The target is phosphoheptose isomerase: MKYVVDIDGTICFPGEGDAVYTHARPREDRIRRINQLYIEGNEVIYLTSRGMGRYNNDRQKAHDEFYEFTKKQLCEWGCMFDALYLGKPSGDIYIDDKGVSDHEFFN

The starting nanobody, numbered sequentially along its chain: EVQLVESGGGLVQAGGSLRLSCAASGFIFSKYFMGWYRQAPGKQRVVVASINLKSEGYYPDSVKGRFTISRDNAKNTVYLQMNSLKPEDTAVYYCAKKSFEGDRAEHHWGQGTQVTVSS

The two are predicted to dock like this:
Amino acid sequence: MKYVVDIDGTICFPGEGDAVYTHARPREDRIRRINQLYIEGNEVIYLTSRGMGRYNNDRQKAHDEFYEFTKKQLCEWGCMFDALYLGKPSGDIYIDDKGVSDHEFFN
Amino acid sequence: EVQLVESGGGLVQAGGSLRLSCAASGFIFSKYFMGWYRQAPGKQRVVVASINLKSEGYYPDSVKGRFTISRDNAKNTVYLQMNSLKPEDTAVYYCAKKSFEGDRAEHHWGQGTQVTVSS
Repeated sequence: MKYVVDIDGTICFPGEGDAVYTHARPREDRIRRINQLYIEGNEVIYLTSRGMGRYNNDRQKAHDEFYEFTKKQLCEWGCMFDALYLGKPSGDIYIDDKGVSDHEFFN
Repeated sequence: EVQLVESGGGLVQAGGSLRLSCAASGFIFSKYFMGWYRQAPGKQRVVVASINLKSEGYYPDSVKGRFTISRDNAKNTVYLQMNSLKPEDTAVYYCAKKSFEGDRAEHHWGQGTQVTVSS
């Protein structure tokens, strides 16, 4: 199965202010559960809106600034994954027929 | 150039143990999570253990409790301790490095080592 997983608020607690990404704290229990999906043969993809609000949904600018930092951070947190994509549009609510809230999935 | 060289395979009776080793070179070993995969004749290559940058091991249910992955970053080596071996564990075992080519991860494989478990 293929899982597309959000980062901020889902597998980490965001930092404050200008340190929203640099001081994010990993949610280790959630990371371990996603890693278990990975090891059971599922494809794990992280998709994030990091930088999209700052750059008014300019996907290339968000990617250029935050991709390498985000990839390094996921690896340092011990995340196991098959792909990382930035460029998720920034929004308040996501409506999707395949969507599951983090609360429903992890509880 | 990435090189992964597996060793430690062989013939063992059911219930026995083997320890596989994978010597790695050509990259900064401590920056990558590593894995062990296996391929039985006529079947797809499947993961049996993975170890992350925090040295935490992950296992599918089929081998959990019997297999242990570990790494020694000073020796650029990853290990697979296989206990309570069963005939269904018979396969070629491959060491793998996962790295990113752009947005997606790709595997680098060793040549493999044969493990044969007799009943």

Every structure and binding outcome here was computed, not measured in an experiment.

## Trial 1: Positions 56 and 58

E56Y/Y58F seemed, in the prediction, to hurt binding. In the binder's CDR2, Tyr58 had rested against target Arg32, Asn35, Ile39 and Met80 and hydrogen-bonded to Asn35, while Glu56 only grazed Met80. The edits removed a hydroxyl at 58 and traded a negative charge for a ring at 56. The variant could not be placed reliably, and neither edit could be singled out. The starting sequence remained the working design.

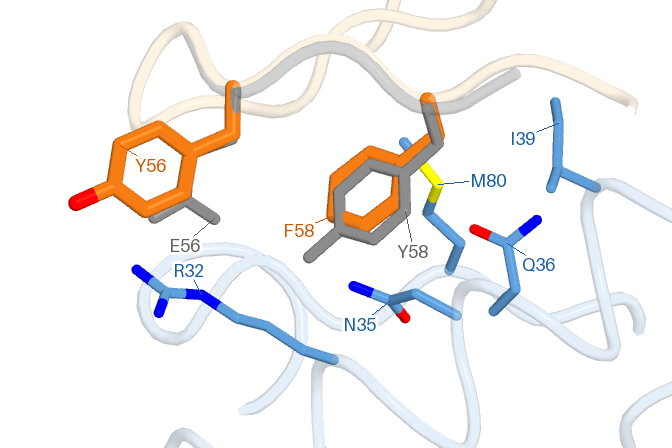
E56Y/Y58F near target Arg32, Asn35, Ile39 and Met80, with old side chains gray, new ones orange and target residues blue. These views use one predicted model apiece and draw its polar contacts as dashes; a bond that most other predictions lack is treated as absent in the text.

## Trial 2: Position 58

The Y58T variant was predicted to bind far less tightly than the working design and was dropped. No dependable complex emerged. Threonine has a hydroxyl too, but it was probably too short to cover the target helix where the tyrosine ring had lain.

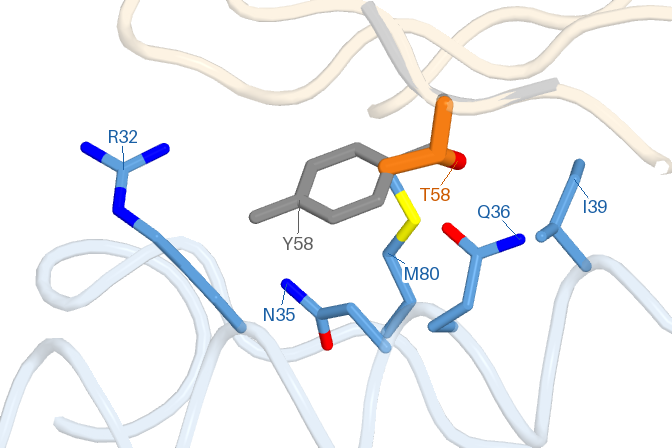
Y58T laid onto the earlier pose, beside target Arg32, Asn35, Ile39 and Met80.

## Trial 3: Positions 59 and 102

With Y59L/G102W, the modelled binder held the target far more loosely, so neither edit stayed. Both positions had made hydrogen bonds through their backbones, CDR2 Tyr59 to target Gln36 and CDR3 Gly102 to target Tyr67. Tryptophan may have crowded a spot suited to glycine, but with paired edits and an uncertain structure, that remained a guess.

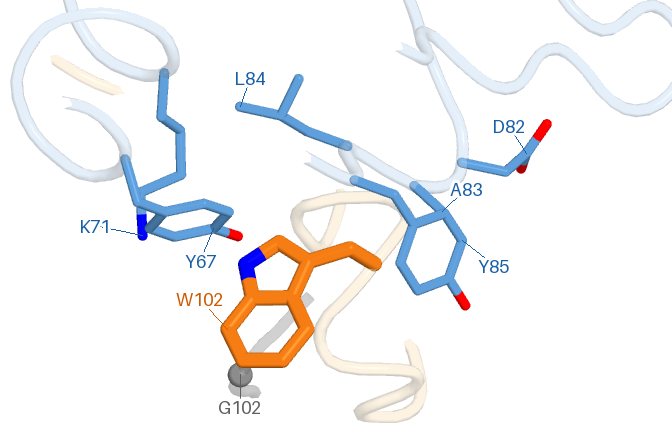
G102W laid onto the earlier pose, near target Tyr67, Lys71 and Leu84.

## Trial 4: Positions 33 and 54

For F33N/K54R, predicted binding was higher, and both edits entered the working design. In CDR2, Arg54 kept lysine's salt bridge to target Glu28 and its contact with Gly78, and added packing against Trp77. Arginine's flat, charged tip suits an acid with an aromatic neighbor. In CDR1, Phe33 had leaned on target Tyr38 and Met80, whereas Asn33 merely brushed Cys79 and Met80. The ring was apparently dispensable, though either edit could have supplied the gain.

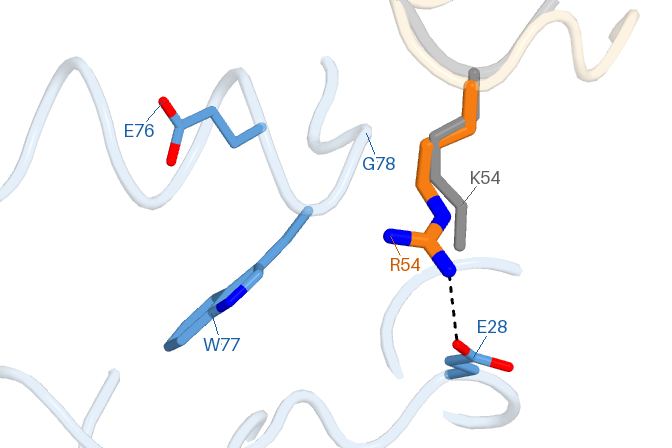
K54R beside target Glu28, Glu76, Trp77 and Gly78.

## Trial 5: Positions 54 and 102

R54M/G102L appeared to hurt modelled binding badly and was discarded. Methionine could not replace Arg54's salt bridge to target Glu28, and leucine added bulk where the binder's backbone had met target Tyr67. Either could have been responsible, and there was no trustworthy structure to consult.

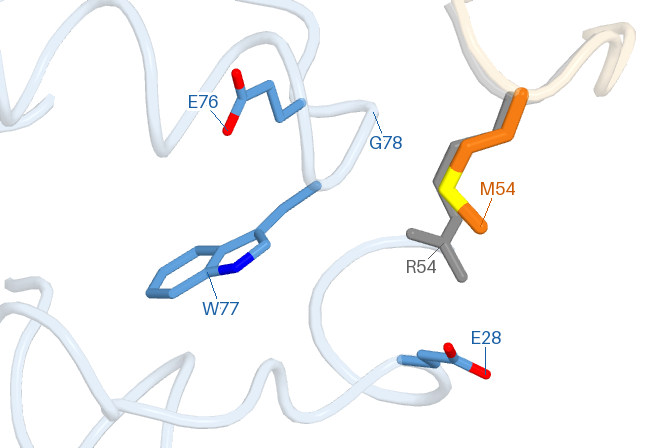
R54M laid onto the earlier pose, near target Glu28 and Trp77.

## Trial 6: Position 58

The Y58F variant was predicted to bind about as tightly as the working design, which kept its tyrosine. Phe58 preserved the packing against target Arg32, Asn35, Ile39 and Met80 but lost the hydrogen bond to Asn35. Nearby, binder Glu56 gained a salt bridge to target Arg32, and binder Arg54 exchanged contact with target Gly78 for a hydrogen bond to the Glu76 backbone.

So the ring seemed to matter more than its hydroxyl. That cast suspicion on E56Y in the first trial, although the surrounding sequence had since changed.

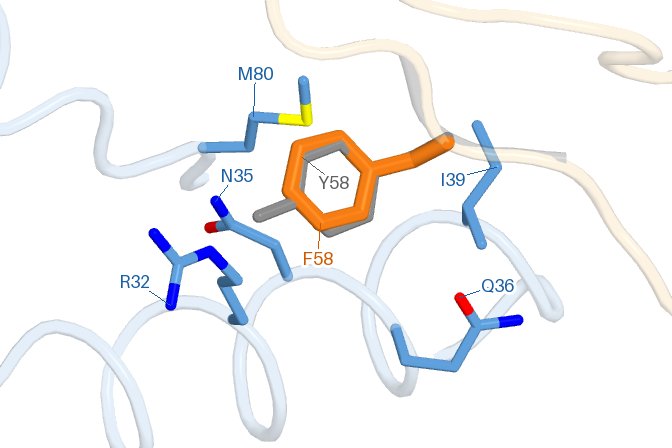
Y58F among target Arg32, Asn35, Ile39 and Met80.

## Trial 7: Positions 104 and 105

R104F/A105N gave a much looser predicted hold on the target and was set aside. In CDR3, Arg104 had formed a salt bridge with target Glu43, lain against Ala83 and hydrogen-bonded to Tyr85. Binder Ala105 had sat against target Asp82, bonding backbone to backbone. The variant's placement was uncertain. Phenylalanine offered neither charge nor side-chain hydrogen bonds, and asparagine may also have disturbed the backbone pairing.

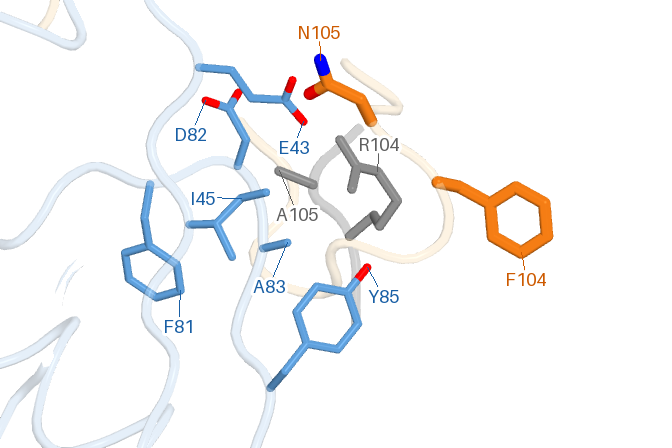
R104F/A105N laid onto the earlier pose, near target Glu43, Asp82, Ala83 and Tyr85.

## Trial 8: Position 104

For R104L, computed binding was far lower, so Arg104 stayed. Again there was no reliable complex, but this time binder Ala105 was untouched, so replacing the arginine was enough. Both hydrophobic substitutes lacked its polar links to target Glu43 and Tyr85, which suggested that those links mattered.

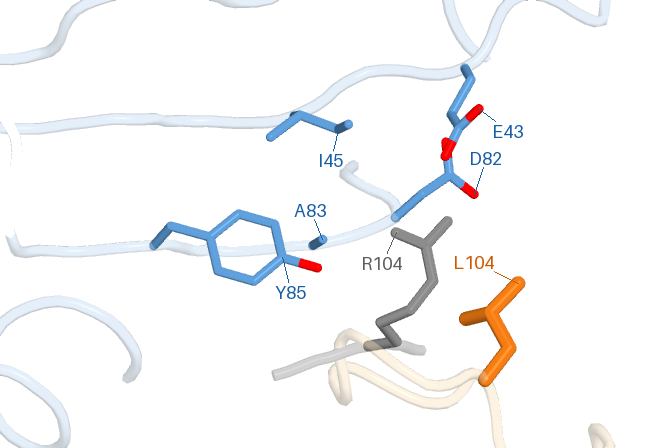
R104L laid onto the earlier pose, beside target Glu43, Ala83 and Tyr85.

## Trial 9: Positions 50 and 103

S50N/D103T seemed to help predicted binding, and both edits were carried forward. In CDR2, Ser50 had touched target Met80, and the longer Asn50 reached Ile39 as well. In CDR3, Thr103 replaced aspartate's hydrogen bond to target Tyr67 with packing, while keeping the contact with Tyr85 and the backbone pairing with Leu84. A neutral side chain with a methyl group plausibly suited those aromatic neighbors. Binder Lys98 meanwhile stopped packing against target Tyr38. Both edits added packing, so the credit could not be divided.

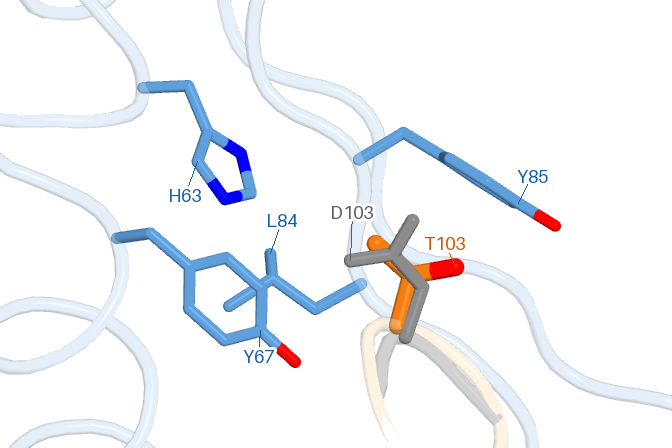
D103T among target His63, Tyr67, Leu84 and Tyr85.

## Trial 10: Positions 54 and 100

The R54G/F100N variant was expected to bind far less tightly than the working design and was not kept. Glycine removed the side chain that had reached target Glu28 and Trp77. In CDR3, asparagine replaced the Phe100 ring, which had rested on target Lys71 and Phe81. No convincing arrangement was found, and either loss might explain the result.

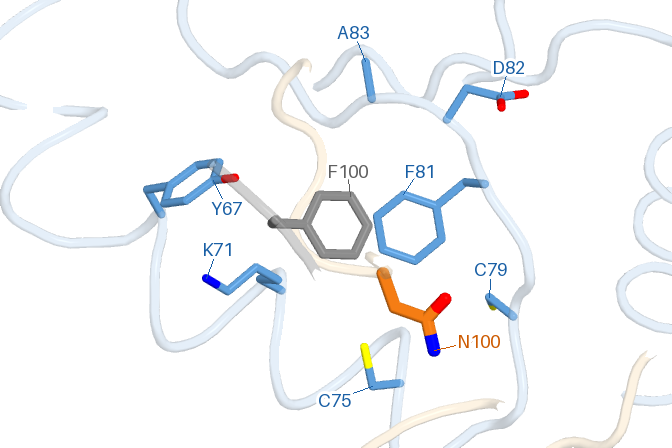
F100N laid onto the earlier pose, near target Lys71, Cys75 and Phe81.

## Trial 11: Position 53

With L53G, the binder was modelled as holding on far more loosely, so leucine remained. Leu53 in CDR2 had nestled against target Cys75, while glycine made no lasting contact. Besides losing that hydrophobic touch, glycine may have made the loop floppier between binder Asn52 and Arg54, which both engaged the target.

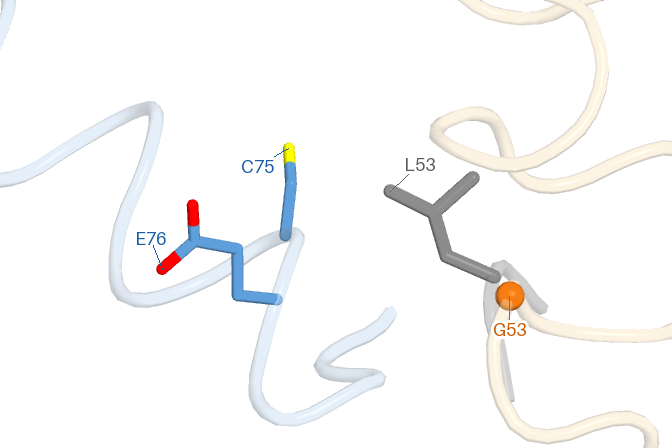
L53G beside target Cys75 and Glu76.

## Trial 12: Position 54

For R54N, predicted binding was much lower, and arginine was retained. The variant had no well-defined pose, but short, neutral asparagine could not form the salt bridge to target Glu28 and would probably cover less of Trp77. This single edit supported a need for a long, positive side chain, consistent with the methionine and glycine variants.

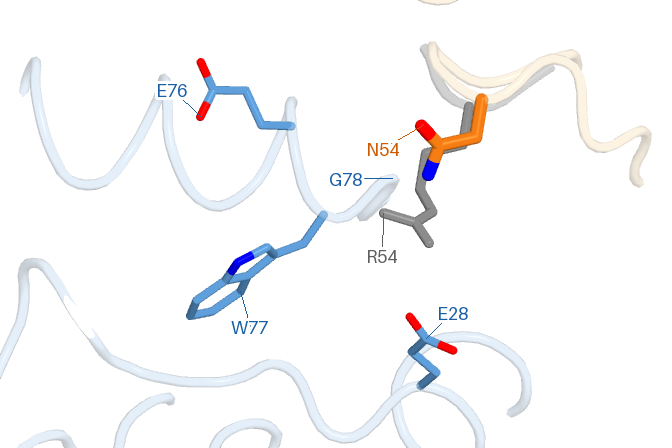
R54N laid onto the earlier pose, near target Glu28, Trp77 and Gly78.

## Trial 13: Positions 100 and 103

F100S/T103S appeared to hurt computed binding severely, leaving the working design unchanged. Ser100 only skimmed target Cys75 and Phe81, without the ring's packing. Ser103 lost threonine's contacts with target Tyr67, Leu84 and Tyr85, and just brushed Phe81 and Asp82.

The rest of CDR3 shifted too. Binder Arg104 left target Glu43 for Tyr38, and binder Lys98 and Gly102 lost their hydrogen bonds to target Phe81 and Tyr67, although binder Glu101 gained contact with target Lys71. One or both of the larger side chains had probably helped seat the loop.

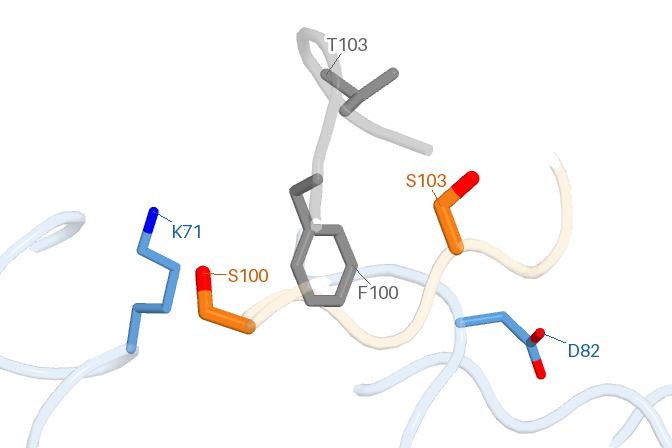
F100S/T103S near target Lys71 and Asp82, with the old binder laid onto the new pose.

## Trial 14: Position 98

The K98V variant was predicted to bind more tightly than the working design and took its place. In CDR3, Lys98 had formed a salt bridge with target Asp82 and hydrogen bonds to Tyr38 and the Phe81 backbone. Val98 had no persistent target contact, so the contacts did not explain the gain. Valine favors extended backbones and might have steadied the loop's base.

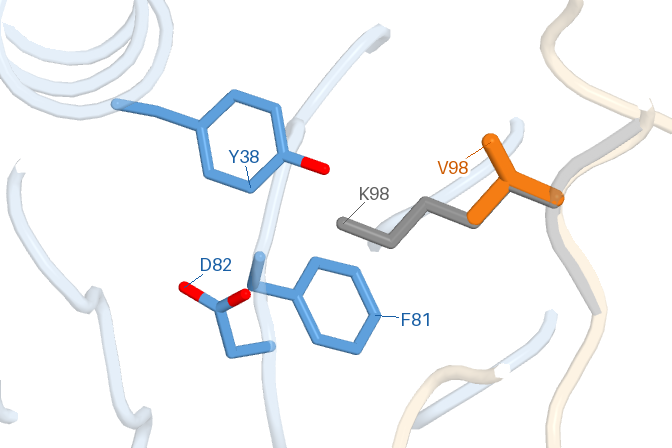
K98V near target Tyr38, Phe81 and Asp82.

## Trial 15: Positions 52 and 103

N52M/T103I greatly loosened the predicted hold on the target and was dropped. In CDR2, Asn52 had hydrogen-bonded to the backbone of target Gly78 and fitted against Gly78 and Met80. Methionine could not donate that bond, and the bulkier Ile103 might have strained the backbone pairing with target Leu84. Without a credible structure or separate edits, the cause stayed open.

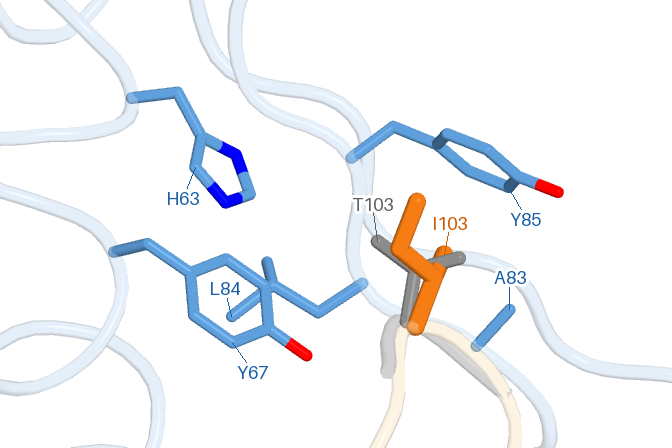
T103I among target His63, Tyr67, Leu84 and Tyr85.

## Trial 16: Position 58

For Y58Q, modelled binding was far lower, and tyrosine stayed. Gln58 hydrogen-bonded to the backbone of target Arg32 and touched Asn35, but no longer packed against Arg32, Ile39 or Met80. Taken with threonine and phenylalanine, this suggested that a hydrogen bond could not substitute for a broad aromatic surface.

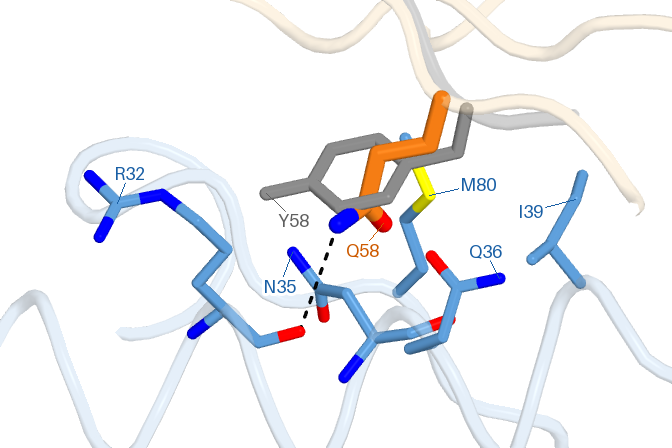
Y58Q beside target Arg32, Asn35, Ile39 and Met80.

## The final design

The best design came from trial 14, carried F33N/S50N/K54R/K98V/D103T, and was predicted to bind far better than the start.

Its sequence: EVQLVESGGGLVQAGGSLRLSCAASGFIFSKYNMGWYRQAPGKQRVVVANINLRSEGYYPDSVKGRFTISRDNAKNTVYLQMNSLKPEDTAVYYCAKVSFEGTRAEHHWGQGTQVTVSS

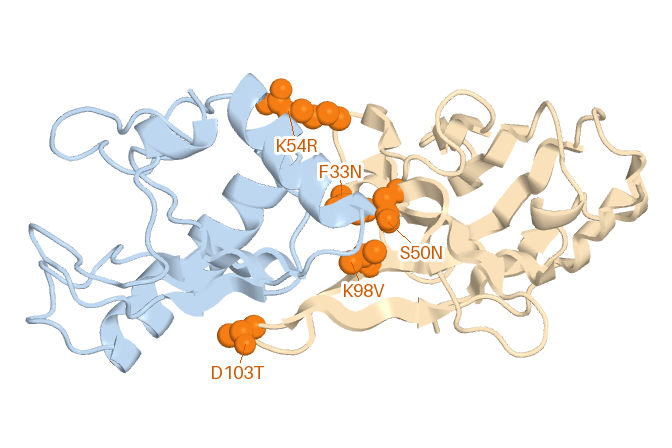
The whole final complex, with the target pale blue, the binder pale orange and side chains that differ from the start as orange spheres.

So what did this target want from a binder? In CDR2, the predictions favored an aromatic ring at 58 over target Arg32, Asn35, Ile39 and Met80, a long positive side chain at 54 by target Glu28 and Trp77, and hydrophobic leucine at 53 against target Cys75. In CDR3, they favored arginine at 104 facing target Glu43 and Tyr85, and valine over lysine at 98.

On the weaker evidence of paired edits, they favored asparagines at 50 and 52 near target Met80, phenylalanine at 100 against target Lys71 and Phe81, and threonine at 103 by target Tyr67 and Tyr85. Compact residues at 102, 103 and 105 supplied backbone hydrogen bonds that looked worth preserving.

The changes to avoid, by these predictions, were removing the charge at 54 or 104, giving up the ring at 58 and cutting 53 down to glycine, and possibly also shrinking 100 or adding bulk at 102.